Interviewer: The target is a DUF732 domain-containing protein from Actinomycetes.

Target sequence: MRRHATTVAVLLAAGLALAGCSNSSDTADAKPSPSKTVDKKETFLTAARAAGFKSWIEKPPSDDELADFPSEWCTALNEGHSVDWLFNEGGLYPYGTDWGTKKPEAYQLLVMGVKVYCPKHEGQVKEELRATGEY

Starting binder: QFEENLTPKERRFAQRLMFVIDRRYGDRISREIVRRFLEENPERFKYYFRRYEKAIKAGRLAEFEKILEEVVEEILAQ

Modelled complex:
Amino acid sequence: MRRHATTVAVLLAAGLALAGCSNSSDTADAKPSPSKTVDKKETFLTAARAAGFKSWIEKPPSDDELADFPSEWCTALNEGHSVDWLFNEGGLYPYGTDWGTKKPEAYQLLVMGVKVYCPKHEGQVKEELRATGEY
Amino acid sequence: QFEENLTPKERRFAQRLMFVIDRRYGDRISREIVRRFLEENPERFKYYFRRYEKAIKAGRLAEFEKILEEVVEEILAQ
């Protein structure tokens, strides 16, 4: 006599499951601000996209092409390398096969990455960039 | 054609190798020589790329410098 279950929407769940696989609607509304846990990669990529770099209008980099730059920059800075070394001897200037940045854009991108990944270097990096006369 | 068959991360690693080797050894090893070496030796490229990817995740820049020296030595040994 337990009316538990027989009318359970088990059959309805089957139809619902097909509708639930349409992640498209969730995706549209699931574009919130970053989660409370600090996701450095997502924070950096969000800031980089929001910058509106003119160089990226026609041929923007993919997320995978950008994602490792901040950790690479910070590793080199931790080892005592300069910004000039990063962008010249170190081969860490932000560009790819079919995309690039102008120097002012690259400087802003570097600061964004350093702010998120190694903030202890932010002051030094900004000071070095200001010394170039182009930051 | 070589770069077209690479993932974005692989392309970035290959471009960094070509750039740095050409900048430091360009009088002996041009960017194009490096590109051909990587194209003609895909298993060596994959080996170096996997080491590089591990090193980045571990925050170890010195591994890139070791990879660079090994690639240069292999090219010169041809």

Every structure and binding effect discussed here is computed, not measured.

The binder's R23, in helix 1, packs against target N88 and E89 and forms a salt bridge with E89. How does R23S change predicted affinity?

Designer: It probably lowers it. The mutant has no reliable docked model, but serine is likely too short to cover those residues.

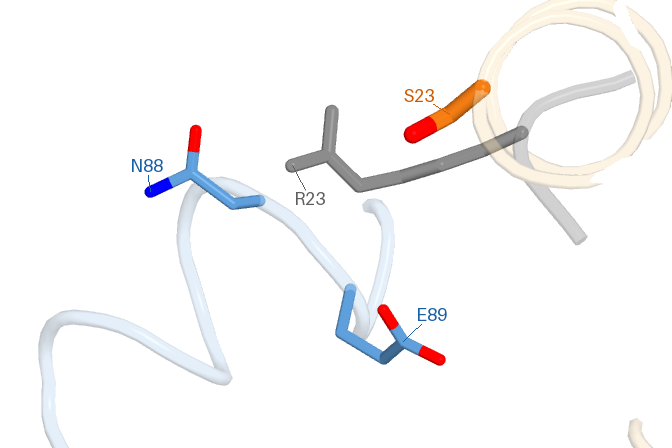
R23S beside target N88 and E89, with the old side chain gray, the new one orange and target residues blue. Only one of the repeated predictions is pictured each time, with dashes for its possible hydrogen bonds; the discussion ignores those that don't recur across predictions.

Interviewer: Binder Q15, also in helix 1, hydrogen-bonds to target T97. Is Q15R predicted to be affinity-enhancing, affinity-reducing or neutral?

Designer: Neutral. Arginine keeps that bond and lies against target Y95 and G96, while binder P8 loses contact with target E65. Another long polar side chain seems acceptable here, but we keep the starting design.

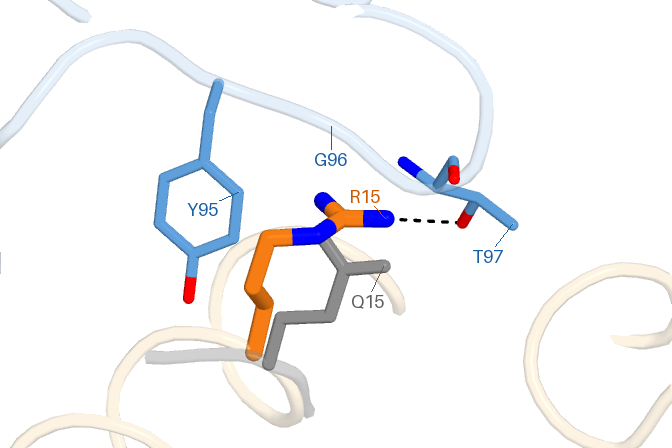
Q15R with target Y95, G96 and T97.

Interviewer: Binder V20, in helix 1, only grazes target E89, G90 and G91. Does V20M weaken predicted binding?

Designer: Yes, it comes out weaker, and its placement is uncertain. The longer methionine may crowd that stretch of target backbone.

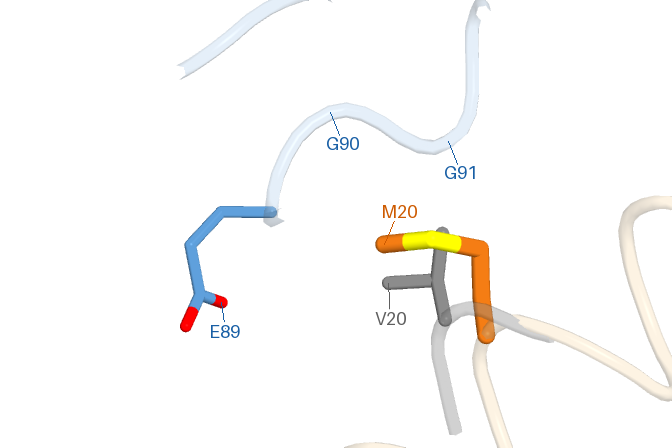
V20M near target E89, G90 and G91.

Interviewer: Back to binder R23, with its packing and salt bridge. What does R23H do to modelled affinity?

Designer: It probably leaves it unchanged, so we don't adopt it. Histidine loses the salt bridge but still packs against target N88 and E89, and binder Q15 gains a hydrogen bond to target Y95. Set beside serine, this suggests that covering the patch matters more than charge.

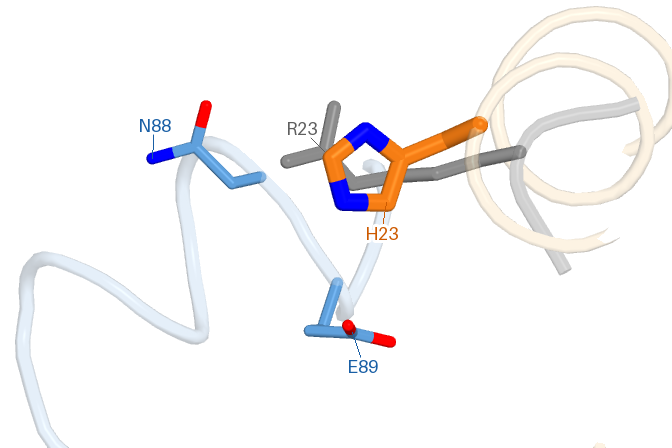
R23H beside target N88 and E89.

Interviewer: In helix 1, binder K9 rests on target D64 and pairs with D68. Binder R16 hydrogen-bonds to the backbone of target G90 and touches L92. How would you classify K9F/R16L?

Designer: Strongly affinity-reducing in the prediction, with no dependable pose. Phenylalanine and leucine can supply neither the salt bridge nor the hydrogen bond, though I can't divide the blame between them.

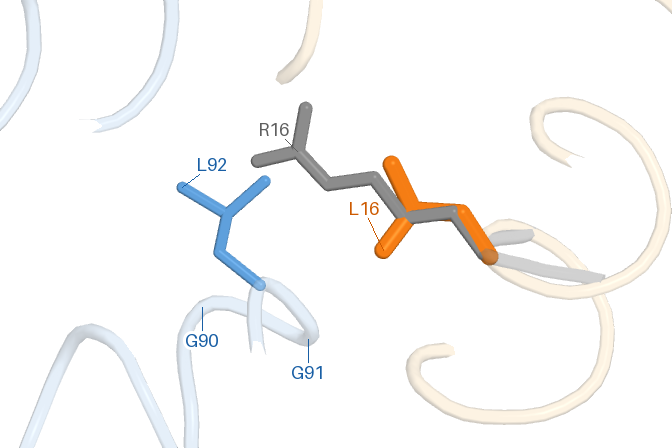
R16L, laid onto the earlier pose, with target G90, G91 and L92.

Interviewer: On the same helix, binder R11 brushes target E65 and T97, and binder F19 lies against target N88 and G91. Is R11L/F19L expected to bind more weakly?

Designer: Yes, and its docking is unclear. Leucine may cover the surface around the glycine less well than a flat ring, but losing R11 could also matter.

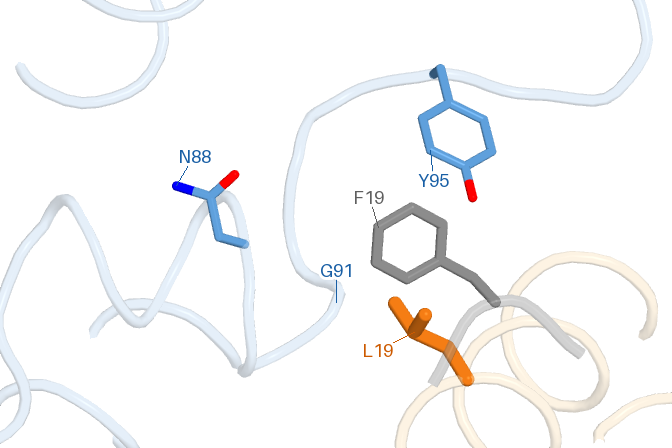
F19L with target N88, G91 and Y95.

Interviewer: Binder loop residues K57 and A58 make no consistent contact with the target. How does K57G/A58N change affinity?

Designer: It probably raises it a great deal, and this mutant becomes the current lead. G57 just reaches target T75, and N58 skims T75, N78 and E79, too little to explain the gain. Glycine and asparagine both tolerate unusual backbone angles, so they may ease the turn into helix 4. Neither swap is tested alone.

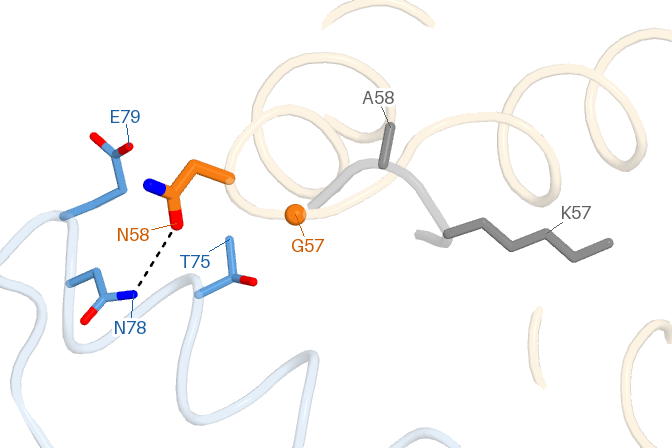
K57G/A58N near target T75, N78 and E79, with the old binder laid onto the new pose.

Interviewer: Binder Y52, in helix 3, hydrogen-bonds to target E72. Against the current lead, where does Y52R fall?

Designer: It is predicted to reduce affinity sharply, and no convincing complex emerges. Arginine could in principle pair with glutamate, so I suspect the site depends on tyrosine's rigid ring positioning its hydroxyl.

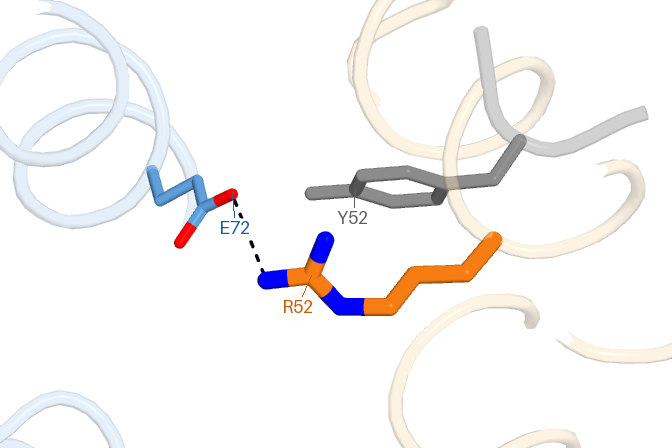
Y52R beside target E72.

Interviewer: In the current lead, binder Q15 touches target G96 and T97 and hydrogen-bonds to T97. Does Q15L make a weaker binder?

Designer: Yes, a much weaker one by prediction, with no settled pose. Leucine's side chain cannot hydrogen-bond, an ability that glutamine and arginine share and that this loop appears to need.

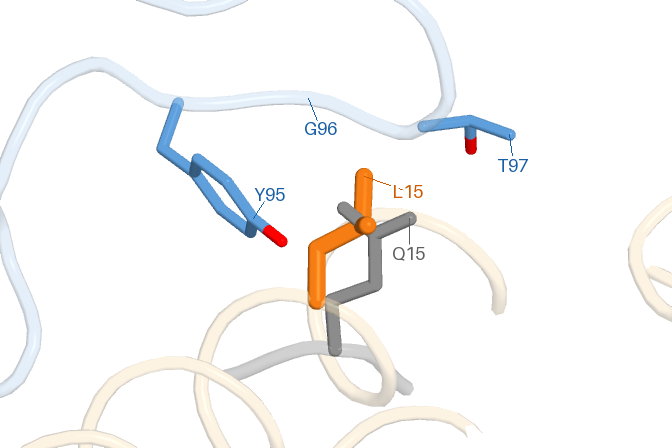
Q15L with target Y95, G96 and T97.

Interviewer: Binder R24, in helix 1, hydrogen-bonds to the backbone of target E89, and binder G57 sits lightly against target T75. What happens to affinity with R24A/G57D?

Designer: It probably drops steeply, and the docking becomes unreliable. Alanine cannot make arginine's bond, while aspartate may strain the turn or be repelled by this acidic surface. Either could be responsible.

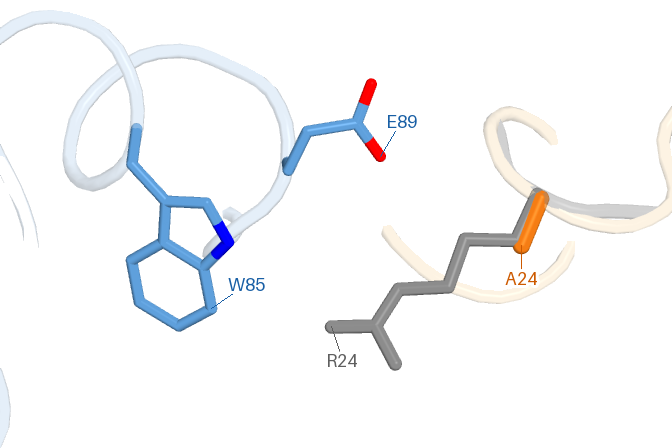
R24A, laid onto the earlier pose, with target W85 and E89.

Interviewer: Take binder Y52 again, bonded to target E72. Is Y52T enhancing, reducing or neutral?

Designer: Strongly reducing, as modelled, without a trustworthy pose. Threonine has a hydroxyl but probably cannot reach the glutamate. Together with arginine, it points to a need for tyrosine's length and shape.

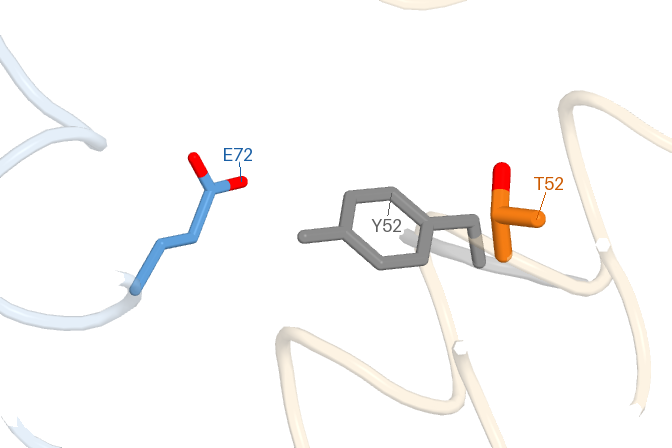
Y52T, laid onto the earlier pose, beside target E72.

Interviewer: Binder L61, in helix 4, nestles against target A76, E79 and W85. Does L61E weaken computed binding?

Designer: Yes. Glutamate still touches A76 and E79, and gains a backbone hydrogen bond with E79, but it loses W85. The likely cost is giving up nonpolar contact with tryptophan while placing a negative charge near another.

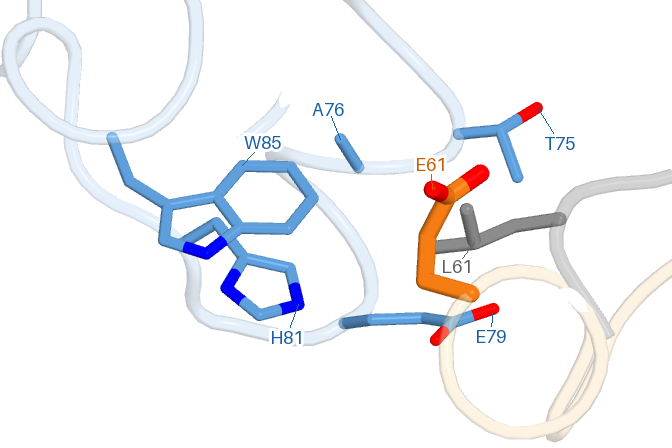
L61E with target T75, A76, E79, H81 and W85.

Interviewer: Binder Q15 still contacts target G96 and bonds to T97. How does Q15E affect affinity?

Designer: It probably raises it, and this becomes the current lead. E15 shifts to target Y95, packing against it and hydrogen-bonding to it, while binder E3 picks up contact with T97. The carboxylate is a good hydrogen-bond acceptor, which may suit the tyrosine.

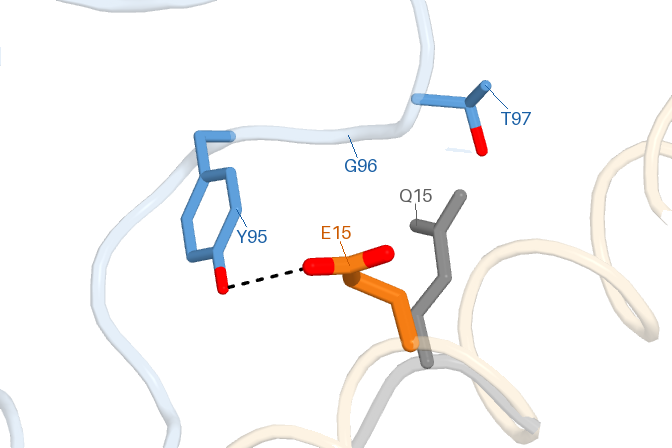
Q15E with target Y95, G96 and T97.

Interviewer: Binder E3, in the N-terminal loop, now leans on target T97, and binder R24 bonds to the backbone of target E89. How do you class E3T/R24H?

Designer: As heavily affinity-reducing in the model. T3 makes no lasting contact, although H24 touches and hydrogen-bonds to E89. Binder E15 moves from target Y95 to T97, and binder K9 stops packing on target D64. The shorter side chains may unsettle how helix 1 sits, but their effects can't be separated.

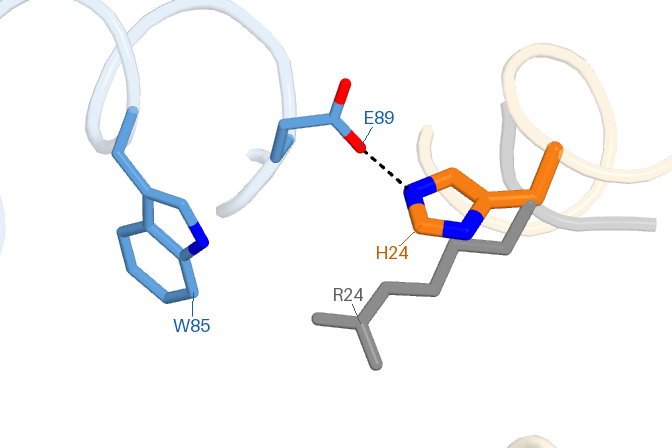
R24H with target W85 and E89.

Interviewer: Binder E15 packs and bonds with target Y95, while binder N58 skims target T75, N78 and E79. Does E15F/N58K bind more weakly?

Designer: Yes, far more weakly by prediction, and I can't place it with confidence. Phenylalanine, like leucine, removes the polar group at position 15, which could be enough. Lysine may also disturb the turn.

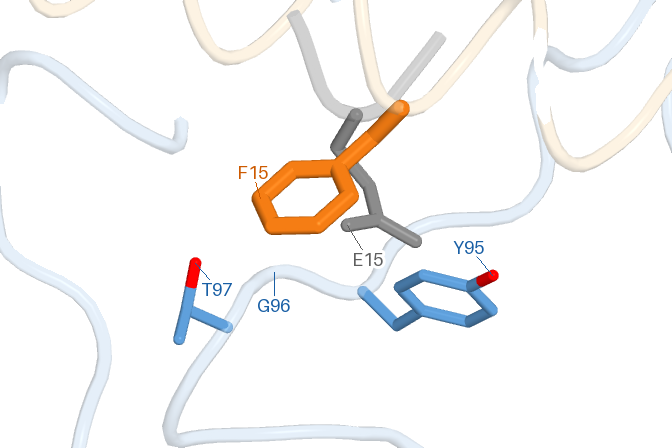
E15F with target Y95, G96 and T97.

Interviewer: Binder R31, in helix 2, makes only glancing contact with target Y95. How does R31V change affinity?

Designer: It probably lowers it. Valine has no regular contact with the target, and binder E15 leaves Y95 for T97. Arginine may help position E15, or valine may suit the helix poorly; the contacts don't settle it.

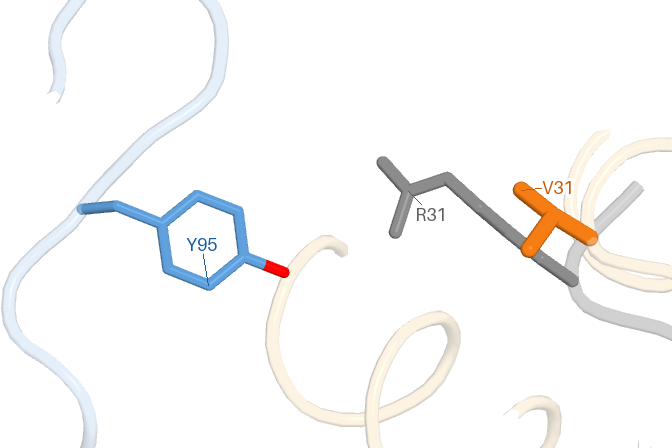
R31V near target Y95.

Interviewer: Binder E3 rests against target T97. Which class does E3L belong in?

Designer: Neutral, by prediction, so the current lead stays. Leucine keeps that contact, suggesting the charge is dispensable. Binder R11 and R12 gain packing on target T97 and D68 respectively. E15 again trades Y95 for T97, so that shift alone need not be costly.

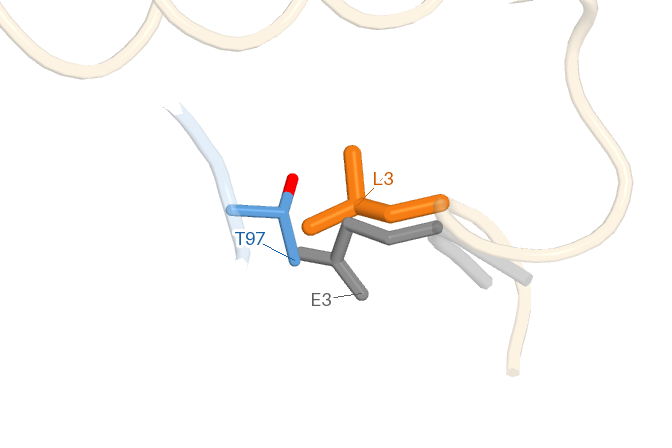
E3L beside target T97.

Interviewer: Binder K9 packs on target D64 and forms a salt bridge with D68. Is K9N expected to be a weaker binder?

Designer: Yes, much weaker. Asparagine scarcely reaches D68, and binder R60 also loses its salt bridge to target E72. This swap isolates position 9, and suggests that the aspartates want a long, positive partner.

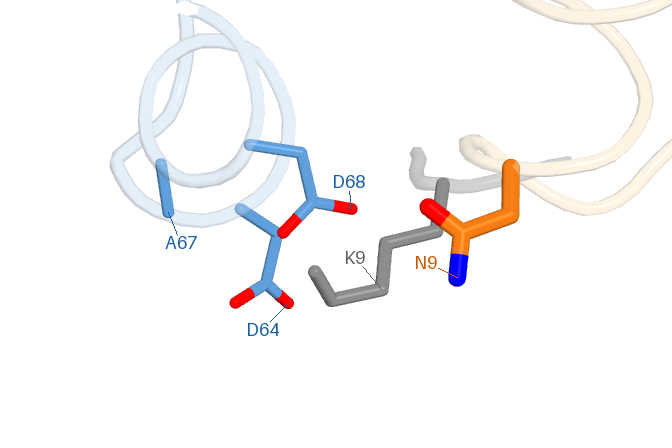
K9N with target D64, A67 and D68.

Interviewer: Binder R60, in helix 4, forms salt bridges with target D68 and E72. What does R60S do to affinity?

Designer: It probably raises it, giving a new current lead. Serine hydrogen-bonds to E72, binder R16 gains a salt bridge to that glutamate, and binder R12 bonds to the backbone of target Y95. Binder E53 also no longer sits near the like-charged target D68. The smaller residue may let its neighbors settle better, outweighing the lost salt bridges and a hydrogen bond lost between binder R23 and target N88.

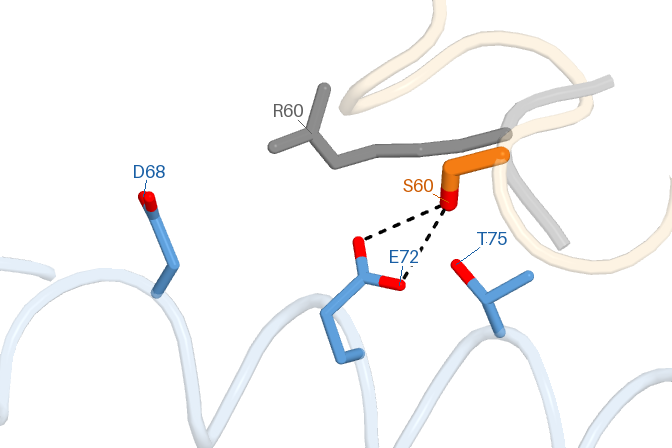
R60S with target D68, E72 and T75.

Interviewer: Which design is best overall?

Designer: The one carrying Q15E/K57G/A58N/R60S. It is predicted to bind far better than the start, with a confidently modelled interface.

Its sequence: QFEENLTPKERRFAERLMFVIDRRYGDRISREIVRRFLEENPERFKYYFRRYEKAIGNGSLAEFEKILEEVVEEILAQ

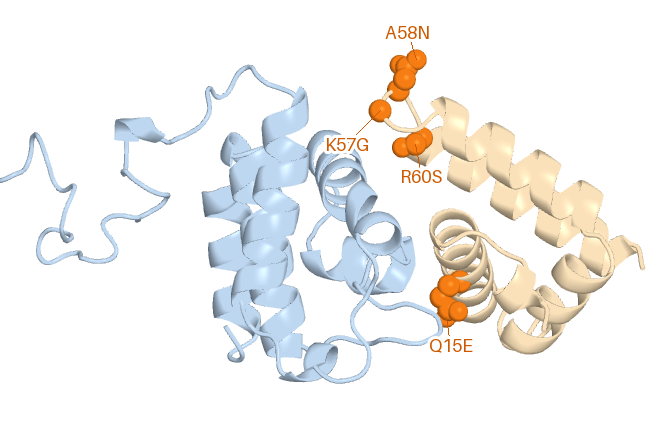
The whole final complex, with the target pale blue, the binder pale orange and side chains that differ from the start as orange spheres.

Interviewer: What does this target want from a binder?

Designer: The predictions favor a helix that sets long, positive side chains along the target's acidic face. Binder K9 pairs with target D68, R16 with E72, and R23 and R24 with E89, while R12 and R16 bond to the backbone of the target loop running from G90 to Y95. Of these, K9 has the clearest individual support. Position 23 seems to need bulk more than charge.

Position 15 is best served by a hydrogen-bonding side chain, with glutamate the best of those tried. The models also favor keeping binder F19 against target N88 and G91, Y52 reaching E72, and L61 against W85, along with V20 and R31 at the margins. Glycine and asparagine at 57 and 58 are favored as a pair, and serine at 60.

They disfavor a nonpolar residue at 15, short ones at 9 and 23, methionine at 20 and glutamate at 61. They also caution against adding arginine just because the target is acidic: it is predicted to do worse than tyrosine at 52 and worse than serine at 60.